# A nanobody against Thioredoxin, one substitution at a time

The target is Thioredoxin from Streptomyces; the sequence used may be one domain of it.

Target sequence: MSLIAFLSPNCAPCRTKLPELVAYATAEPGGPDRMLAVVVGEPEECERFVRELSPVARVVVEPKGGPVCAALRVDAFPATLRVHADRDRTVVIGHVVDLAREASRR

Starting nanobody, numbered sequentially along the chain shown: QVQLQESGGGLVQAGGSLRLSCAASAATFTIDIMGWYRQAPGKERAAAAAAAADGSAGAADSVKGRFTISRDNAKNTVYLQMNSLKPEDTAVYYCAALRFGGGIRFYWGQGTQVTVSS

Every ranking and every contact described here is a structure prediction model's view of the interface, not a result from the bench.

## CDR1, facing Leu72 and Thr90

Trial 1 made one substitution in CDR1, Ile33Thr. It ranked worse than the starting design, which remained the incumbent. Ile33 had rested its side chain against the target's Leu72, a contact between two nonpolar residues. With threonine there, the model could no longer place residue 33 with confidence. Threonine is smaller and carries a hydroxyl, so it probably offers Leu72 a poorer nonpolar surface.

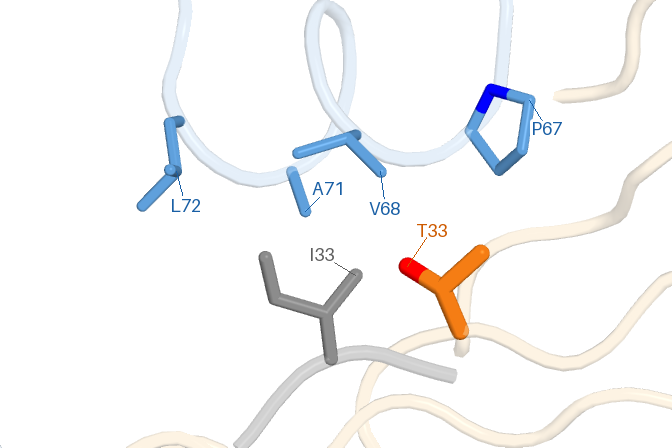
Close-up of Ile33Thr, with the old side chain in gray, the new one in orange and the target's Pro67, Val68, Ala71 and Leu72 in blue. Dashes in these pictures mark polar contacts in a single prediction; the text follows the consensus of the predictions, so the two can differ.

Trial 2 combined Asp32Met in CDR1 with Gly58Val in CDR2. The pair came out behind in the prediction, and the incumbent stayed. Asp32 had packed against the target's Thr90, while Gly58 had only grazed the target's Ala70. Neither replacement was positioned confidently. Methionine swaps a compact acid for a longer, greasy side chain, which may suit polar Thr90 less well, but the trial cannot say which of the two changes did the harm.

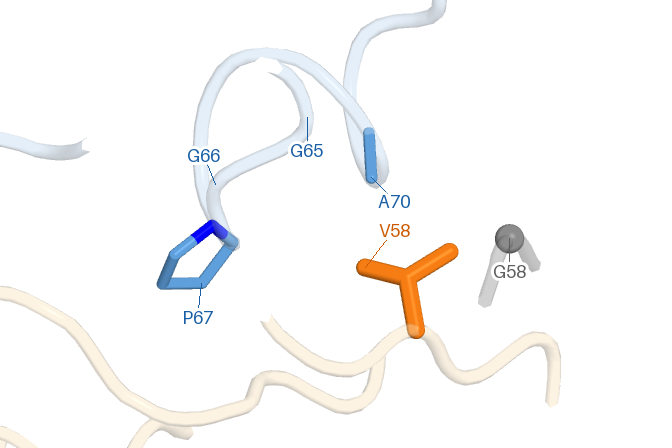
Close-up of Gly58Val, with the target's Gly65, Gly66, Pro67 and Ala70.

Trial 3 tested Thr30Ser, also in CDR1. It ranked about level with the incumbent, which was kept. Thr30 had no steady contact with the target. The serine side chain was modelled with a hydrogen bond to the backbone of the target's Asp88, yet the ranking did not move. One added bond at this position seems to count for little.

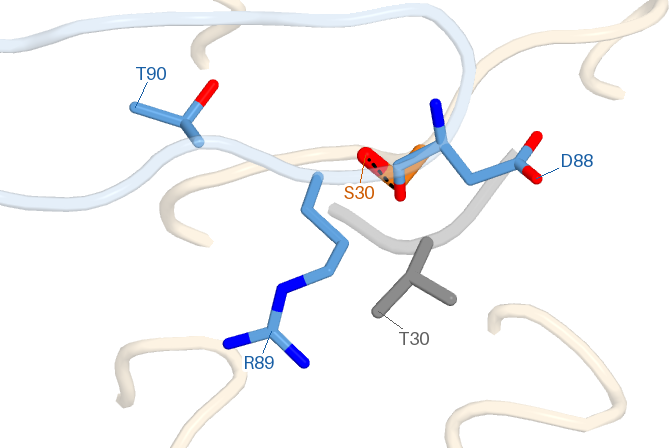
Close-up of Thr30Ser, with the target's Asp88, Arg89 and Thr90.

Trial 4 returned to the same position with Thr30Gly. Again the result was roughly even, and the incumbent stayed. Glycine has no side chain to offer and made no steady contact, just as threonine had made none. The neighboring Phe29 of the binder picked up packing against the target's Asp86 and Arg87, but this brought no visible gain in rank.

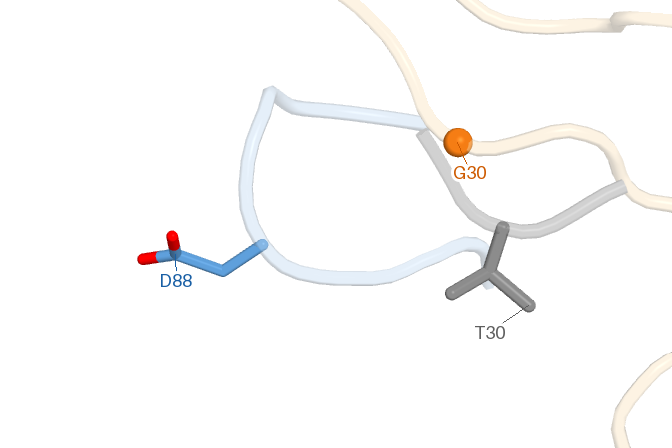
Close-up of Thr30Gly, with the target's Asp88.

## CDR1 in combination with CDR3 and CDR2

Trial 5 joined Phe29Ile in CDR1 to Leu98Pro in CDR3. The double variant ranked worse, so the incumbent was unchanged. Phe29 had no steady target contact to lose, whereas Leu98 had packed on the target's Leu36. Both new residues were left without a confident placement. Proline is smaller than leucine and stiffens the chain, which may have cost the contact with Leu36, though the two changes were never separated.

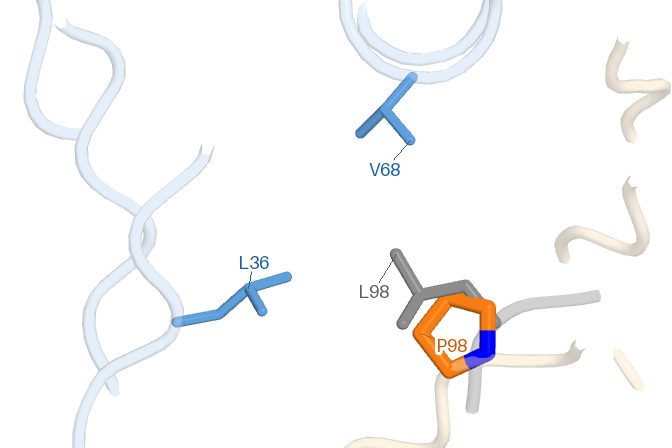
Close-up of Leu98Pro, with the target's Leu36 and Val68.

Trial 6 paired Ile33His in CDR1 with Ala51Val in CDR2. It fell behind the incumbent, which stayed in place. Ile33 had again been the residue against the target's Leu72, and Ala51 had made only a light touch on the target's Ala71. The model placed neither histidine nor valine with confidence. Histidine is more polar than isoleucine and so probably a weaker partner for Leu72, but the valine may have contributed too.

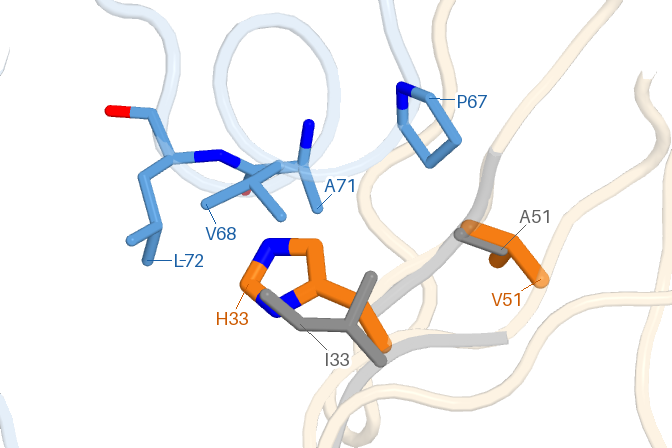
Close-up of Ile33His and Ala51Val, the variant laid onto the earlier design's pose, with the target's Pro67, Val68, Ala71 and Leu72.

## CDR3 and CDR2, from Asp86 round to Arg73

Trial 7 changed two CDR3 residues, Gly101Arg and Phe106Leu. This version ranked better and became the new incumbent. Gly101 had only brushed the target's Ala85. Arg101 packed against Ala85 and Arg87, and its side chain formed hydrogen bonds to the backbone of the target's Asp86 and Arg87. At 106, the packing of phenylalanine on the target's Val60 thinned to a light touch with leucine. The new contacts suggest that a long, polar arginine helps where glycine had no side chain, but the pair was scored together.

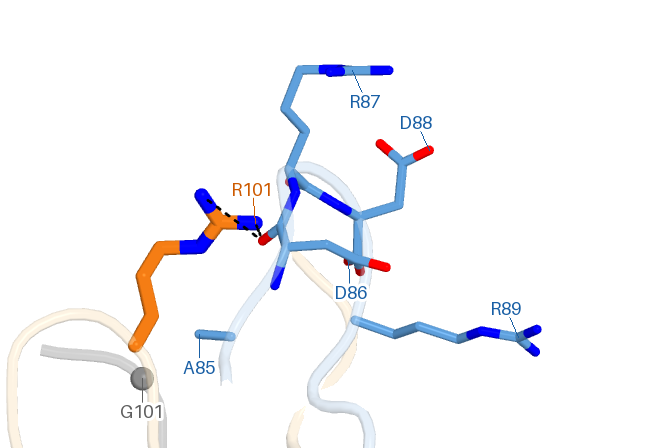
Close-up of Gly101Arg, with the target's Ala85, Asp86, Arg87, Asp88 and Arg89.

Trial 8 combined Ser56Asn in CDR2 with Arg105Trp in CDR3. It came out ahead in the prediction and took over as the incumbent. Ser56 had packed on the target's Ala71 and hydrogen-bonded to Arg73. The Asn56 side chain instead bonded to the backbone of Ala70 and Ala71 while packing on Ala71 and Arg73. At 105, a salt bridge with the target's Asp33 gave way to packing of the tryptophan on that same residue.

Elsewhere, the binder's Ala50 and Ala52 gained packing on the target's Val68 and Ala71, and Asp61 gained a backbone-to-backbone hydrogen bond with Lys64. Against that, Asp32 lost its hydrogen bonds to Thr90, and Phe100 lost its packing there. Asparagine's amide may be the better match for exposed backbone, but the gain belongs to the pair.

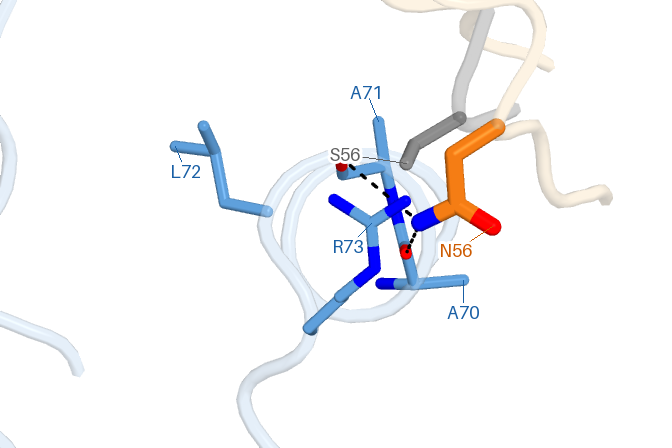
Close-up of Ser56Asn, with the target's Ala70, Ala71, Leu72 and Arg73.

Trial 9 put serine back at 56 and tried a third residue at 105: Asn56Ser with Trp105Leu. The combination ranked worse, and the incumbent held. Ser56 went back to packing on the target's Ala71 and hydrogen-bonding to Arg73, giving up the bonds to the backbone of Ala70 and Ala71. Leu105 found no steady partner where tryptophan had packed on Asp33. Leucine is neither charged nor aromatic, so it probably has little to offer an aspartate; how much of the drop came from each position is unknown.

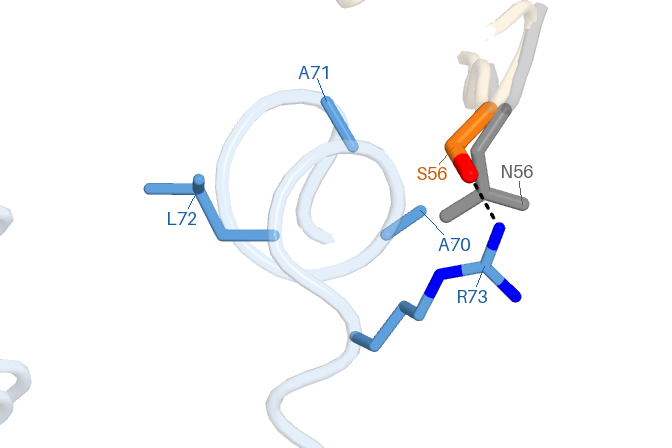
Close-up of Asn56Ser, with the target's Ala70, Ala71, Leu72 and Arg73.

## The CDR3 core, around Leu36 and Asp33

Trial 10 made a single CDR3 substitution, Leu98Phe. It ranked far better and became the incumbent. The contacts at residue 98 do not explain this by themselves: leucine had packed on the target's Leu36, while Phe98 only lightly touched Leu36, Val60 and Val68. The gains lay in its neighbors. Phe100 now packed on Leu36, Arg101 on Arg87 and Ile104 on Asp33, all three partners belonging to the target. The bulkier aromatic ring may help mainly by supporting the rest of the loop.

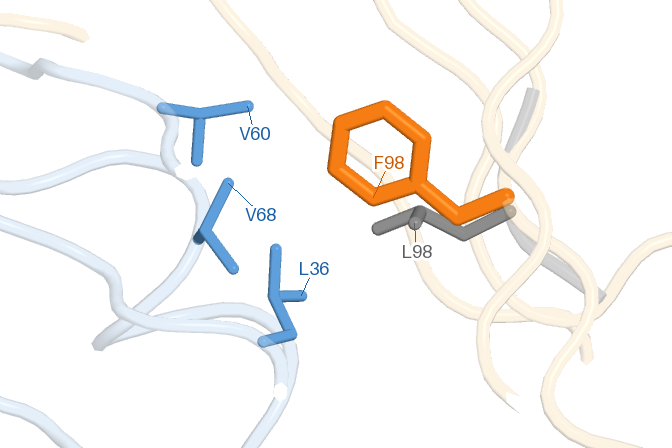
Close-up of Leu98Phe, with the target's Leu36, Val60 and Val68.

Trial 11 brought together Ile33Val in CDR1 and Phe98Asp in CDR3. It ranked far worse, leaving the incumbent as it was. Ile33 lost its confident contact with the target's Leu72, and residue 98 its light touches on Leu36, Val60 and Val68. An acidic side chain is a poor match for those three nonpolar residues, which is a likely part of the trouble. Valine is only slightly smaller than isoleucine, and its own share cannot be read from this trial.

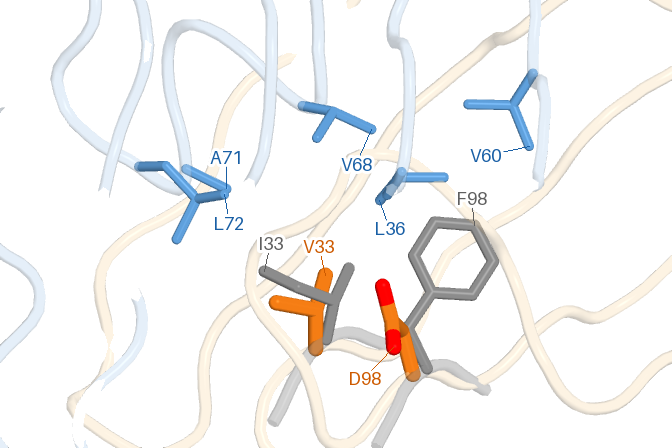
Close-up of Ile33Val and Phe98Asp, the variant laid onto the earlier design's pose, with the target's Leu36, Val60, Val68, Ala71 and Leu72.

Trial 12 altered two adjacent CDR3 residues, Phe100Gln and Arg101His. The variant came out far behind, and the incumbent stayed. Phe100 had packed on the target's Ile4, Leu36 and Val83. Gln100 lost all three and took up polar contacts instead: side-chain hydrogen bonds to Ser2 and to the backbone of Ala85, and a bond from its own backbone to Thr90. His101 barely reached Ala85, without the bonds Arg101 had made to the backbone of Asp86 and Arg87.

Contacts of Ile104, Trp105 and Leu106 with the target's Arg58, Asp33 and Leu36 also disappeared. New hydrogen bonds apparently did not make up for the lost nonpolar packing, although the histidine may share the blame.

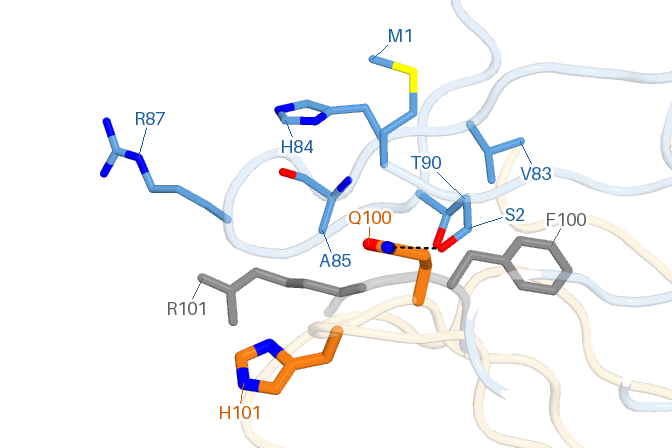
Close-up of Phe100Gln and Arg101His, with the target's Met1, Ser2, Val83, His84, Ala85, Arg87 and Thr90.

Trial 13 combined Gly102Val and Ile104Thr, both in CDR3. It ranked far worse, so the incumbent was retained. Ile104 had packed on the target's Ser2, Asp33, Met35, Leu36 and Arg58, and its backbone had paired with that of Asp33. Thr104 kept only faint touches on Asp33 and Arg58. Val102 added little beyond a graze of Ser2 and Arg34. Phe98 did gain packing on Leu36 and Val60, but Leu106 let go of Leu36. Threonine is shorter and more polar than isoleucine, which probably explains some of the lost packing, with valine's effect left open.

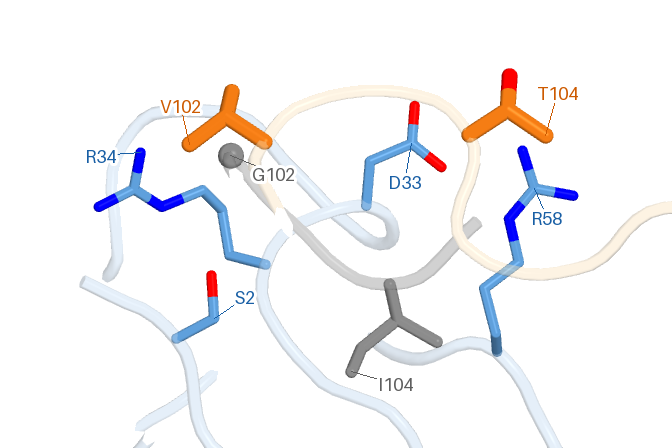
Close-up of Ile104Thr and Gly102Val, the old binder laid onto the new pose, with the target's Ser2, Asp33, Arg34 and Arg58.

Trial 14 placed two arginines in CDR3, Gly102Arg and Trp105Arg, the second restoring the starting residue. It ranked about the same as the incumbent, which was kept. Arg102 made no steady contact. Arg105 exchanged tryptophan's packing on the target's Asp33 for a salt bridge to it, but also sat close to the like-charged Arg58. Attraction to the one and repulsion from the other may roughly cancel.

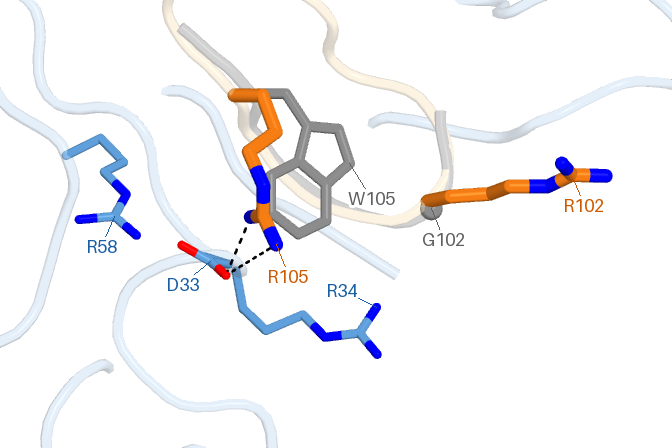
Close-up of Trp105Arg and Gly102Arg, with the target's Asp33, Arg34 and Arg58.

## All three loops, from Pro67 to Arg58

Trial 15 paired Ala51Tyr in CDR2 with Leu106Lys in CDR3. This ranked far worse, and the incumbent was unchanged. Tyr51 gained packing on the target's Pro67, where alanine had merely touched Ala71. Leu106 had packed on the target's Leu36 and Arg58; Lys106 held neither. The binder's Asp61 also lost its contacts with Lys64, and Trp105 its packing on Asp33. A positively charged lysine is an unlikely partner for nonpolar Leu36 or for positively charged Arg58, though the tyrosine was never tested alone.

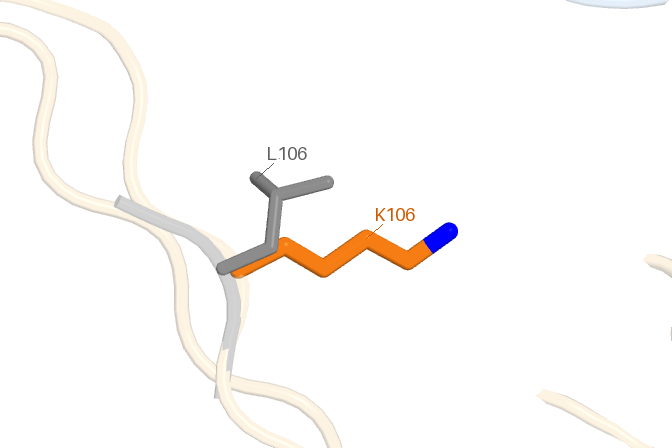
Close-up of Leu106Lys, the old binder laid onto the new pose, with no target residue close enough to be drawn.

Trial 16 made one CDR1 substitution, Asp32Gln. It fell far behind the incumbent, which stayed. In the incumbent, Asp32 both hydrogen-bonded to and packed on the target's Thr90; Gln32 hardly touched it. The damage extended further, with Ala47 losing its packing on Glu62 and Asp61 its contacts with Lys64, even as Phe98 gained packing on Leu36 and Val68. Glutamine is polar but longer and uncharged, so polarity alone does not seem to replace the compact acid.

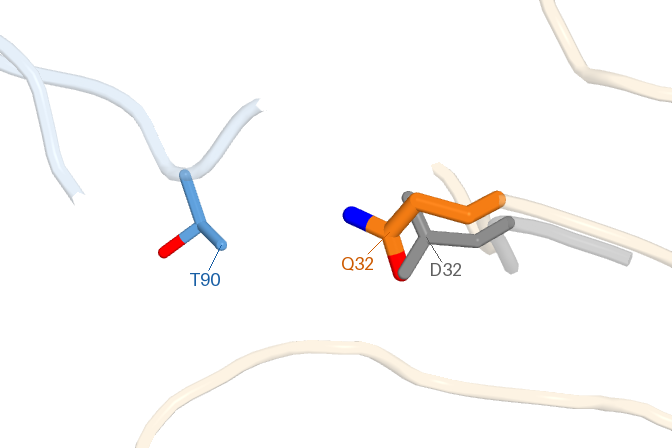
Close-up of Asp32Gln, with the target's Thr90.

Trial 17 tested Phe100Asp in CDR3 on its own. It ranked far worse, and the incumbent was kept. Phenylalanine's packing on the target's Ile4, Leu36 and Val83 was gone, and the model had no confident placement for the aspartate. A negative charge is a poor substitute for an aromatic ring among three nonpolar residues.

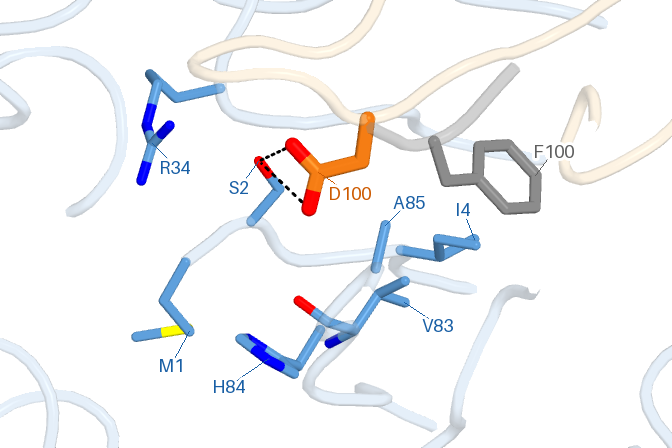
Close-up of Phe100Asp, with the target's Met1, Ser2, Ile4, Arg34, Val83, His84 and Ala85.

Trial 18 changed two CDR3 residues, Phe98Leu and Leu106Tyr, the first restoring the starting leucine. The pair came out far behind, and the incumbent stayed. Leu98 touched only the target's Leu36, and lightly. Tyr106 moved its packing from Leu36 and Arg58 to Val60. In CDR2 and the framework beside it, Ala47, Ala50 and Ala52 lost their packing on Glu62, Val68 and Ala71. Losing the larger ring at 98 probably hurt, as the reverse change had helped; the tyrosine's part is unresolved.

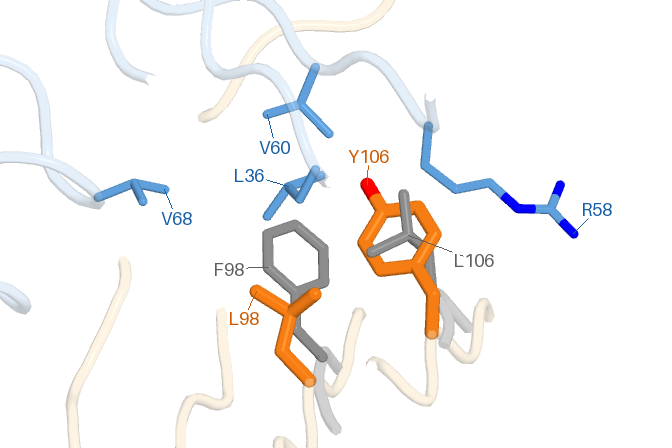
Close-up of Leu106Tyr and Phe98Leu, with the target's Leu36, Arg58, Val60 and Val68.

Trial 19 combined Asn56Arg in CDR2 with Ile104Tyr in CDR3. It ranked far worse than the incumbent, which remained. Arg56 lost asparagine's hydrogen bonds to the backbone of Ala70 and Ala71 and came near the target's Arg73, and the binder's Asp54 lost its salt bridge with that same arginine. Tyr104 only skimmed Asp33 and Arg58, far less than isoleucine had covered. Like charges at 56 and 73 probably repel, but the loss at 104 could matter as much.

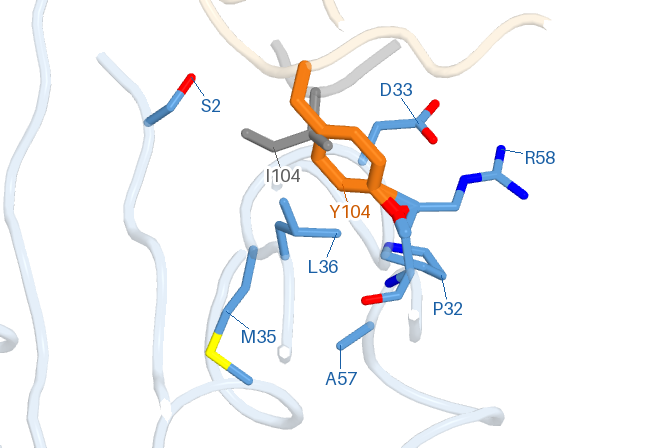
Close-up of Ile104Tyr, with the target's Ser2, Pro32, Asp33, Met35, Leu36, Ala57 and Arg58.

## The assembled interface

The best design overall was the incumbent set in trial 10. It carries Ser56Asn, Leu98Phe, Gly101Arg, Arg105Trp and Phe106Leu, and it ranks far better than the starting nanobody, with an interface the model predicts confidently.

Final nanobody: QVQLQESGGGLVQAGGSLRLSCAASAATFTIDIMGWYRQAPGKERAAAAAAAADGNAGAADSVKGRFTISRDNAKNTVYLQMNSLKPEDTAVYYCAAFRFRGGIWLYWGQGTQVTVSS

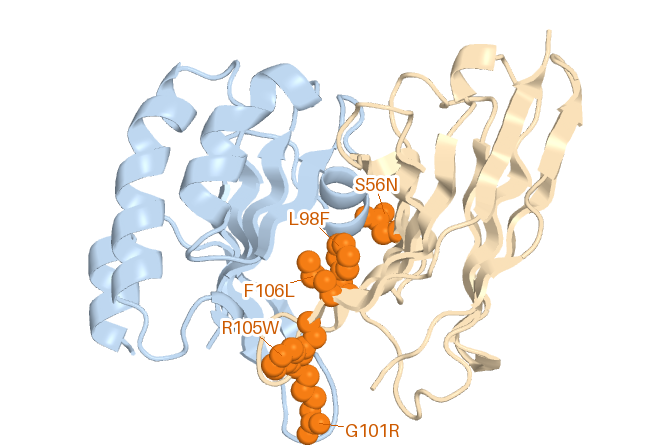
The whole final complex, with the target in pale blue, the binder in pale orange and the side chains that differ from the start as orange spheres.

## What this target wants from a binder

The predictions favor a nonpolar CDR3 core. Position 100 wants an aromatic ring against the target's Ile4, Leu36 and Val83; aspartate alone was far worse, and glutamine failed alongside a second change. Position 98 favors phenylalanine over leucine, the one gain pinned to a single substitution, while proline and aspartate did poorly in pairs. Position 104 favors isoleucine, since threonine and tyrosine both lost most of its contacts, though each had company. At 106, leucine is the safest reading: it arrived within a winning pair, and lysine and tyrosine appeared only in losing ones.

CDR1 contributes two anchors. Position 33 favors isoleucine against Leu72: threonine alone was worse, and histidine and valine ranked lower in combinations. Position 32 favors a compact acid facing Thr90, where glutamine alone was far worse. Position 30 tolerates threonine, serine or glycine.

Around the edge, polar side chains that reach the target's backbone look useful: arginine at 101, near Asp86 and Arg87, and asparagine at 56, near Ala70 and Ala71. Both came in with partners, so their separate worth is uncertain. Position 105, facing Asp33, seems to accept tryptophan or arginine, while leucine made no steady contact there.

What to avoid, on these predictions, is charge among the nonpolar residues around Leu36, and added positive charge beside Arg73 or Arg58 unless, as at 105, an acid such as Asp33 is there to balance it. New hydrogen bonds are also no guarantee: they left the ranking flat at position 30 and did not rescue the loss of Phe100.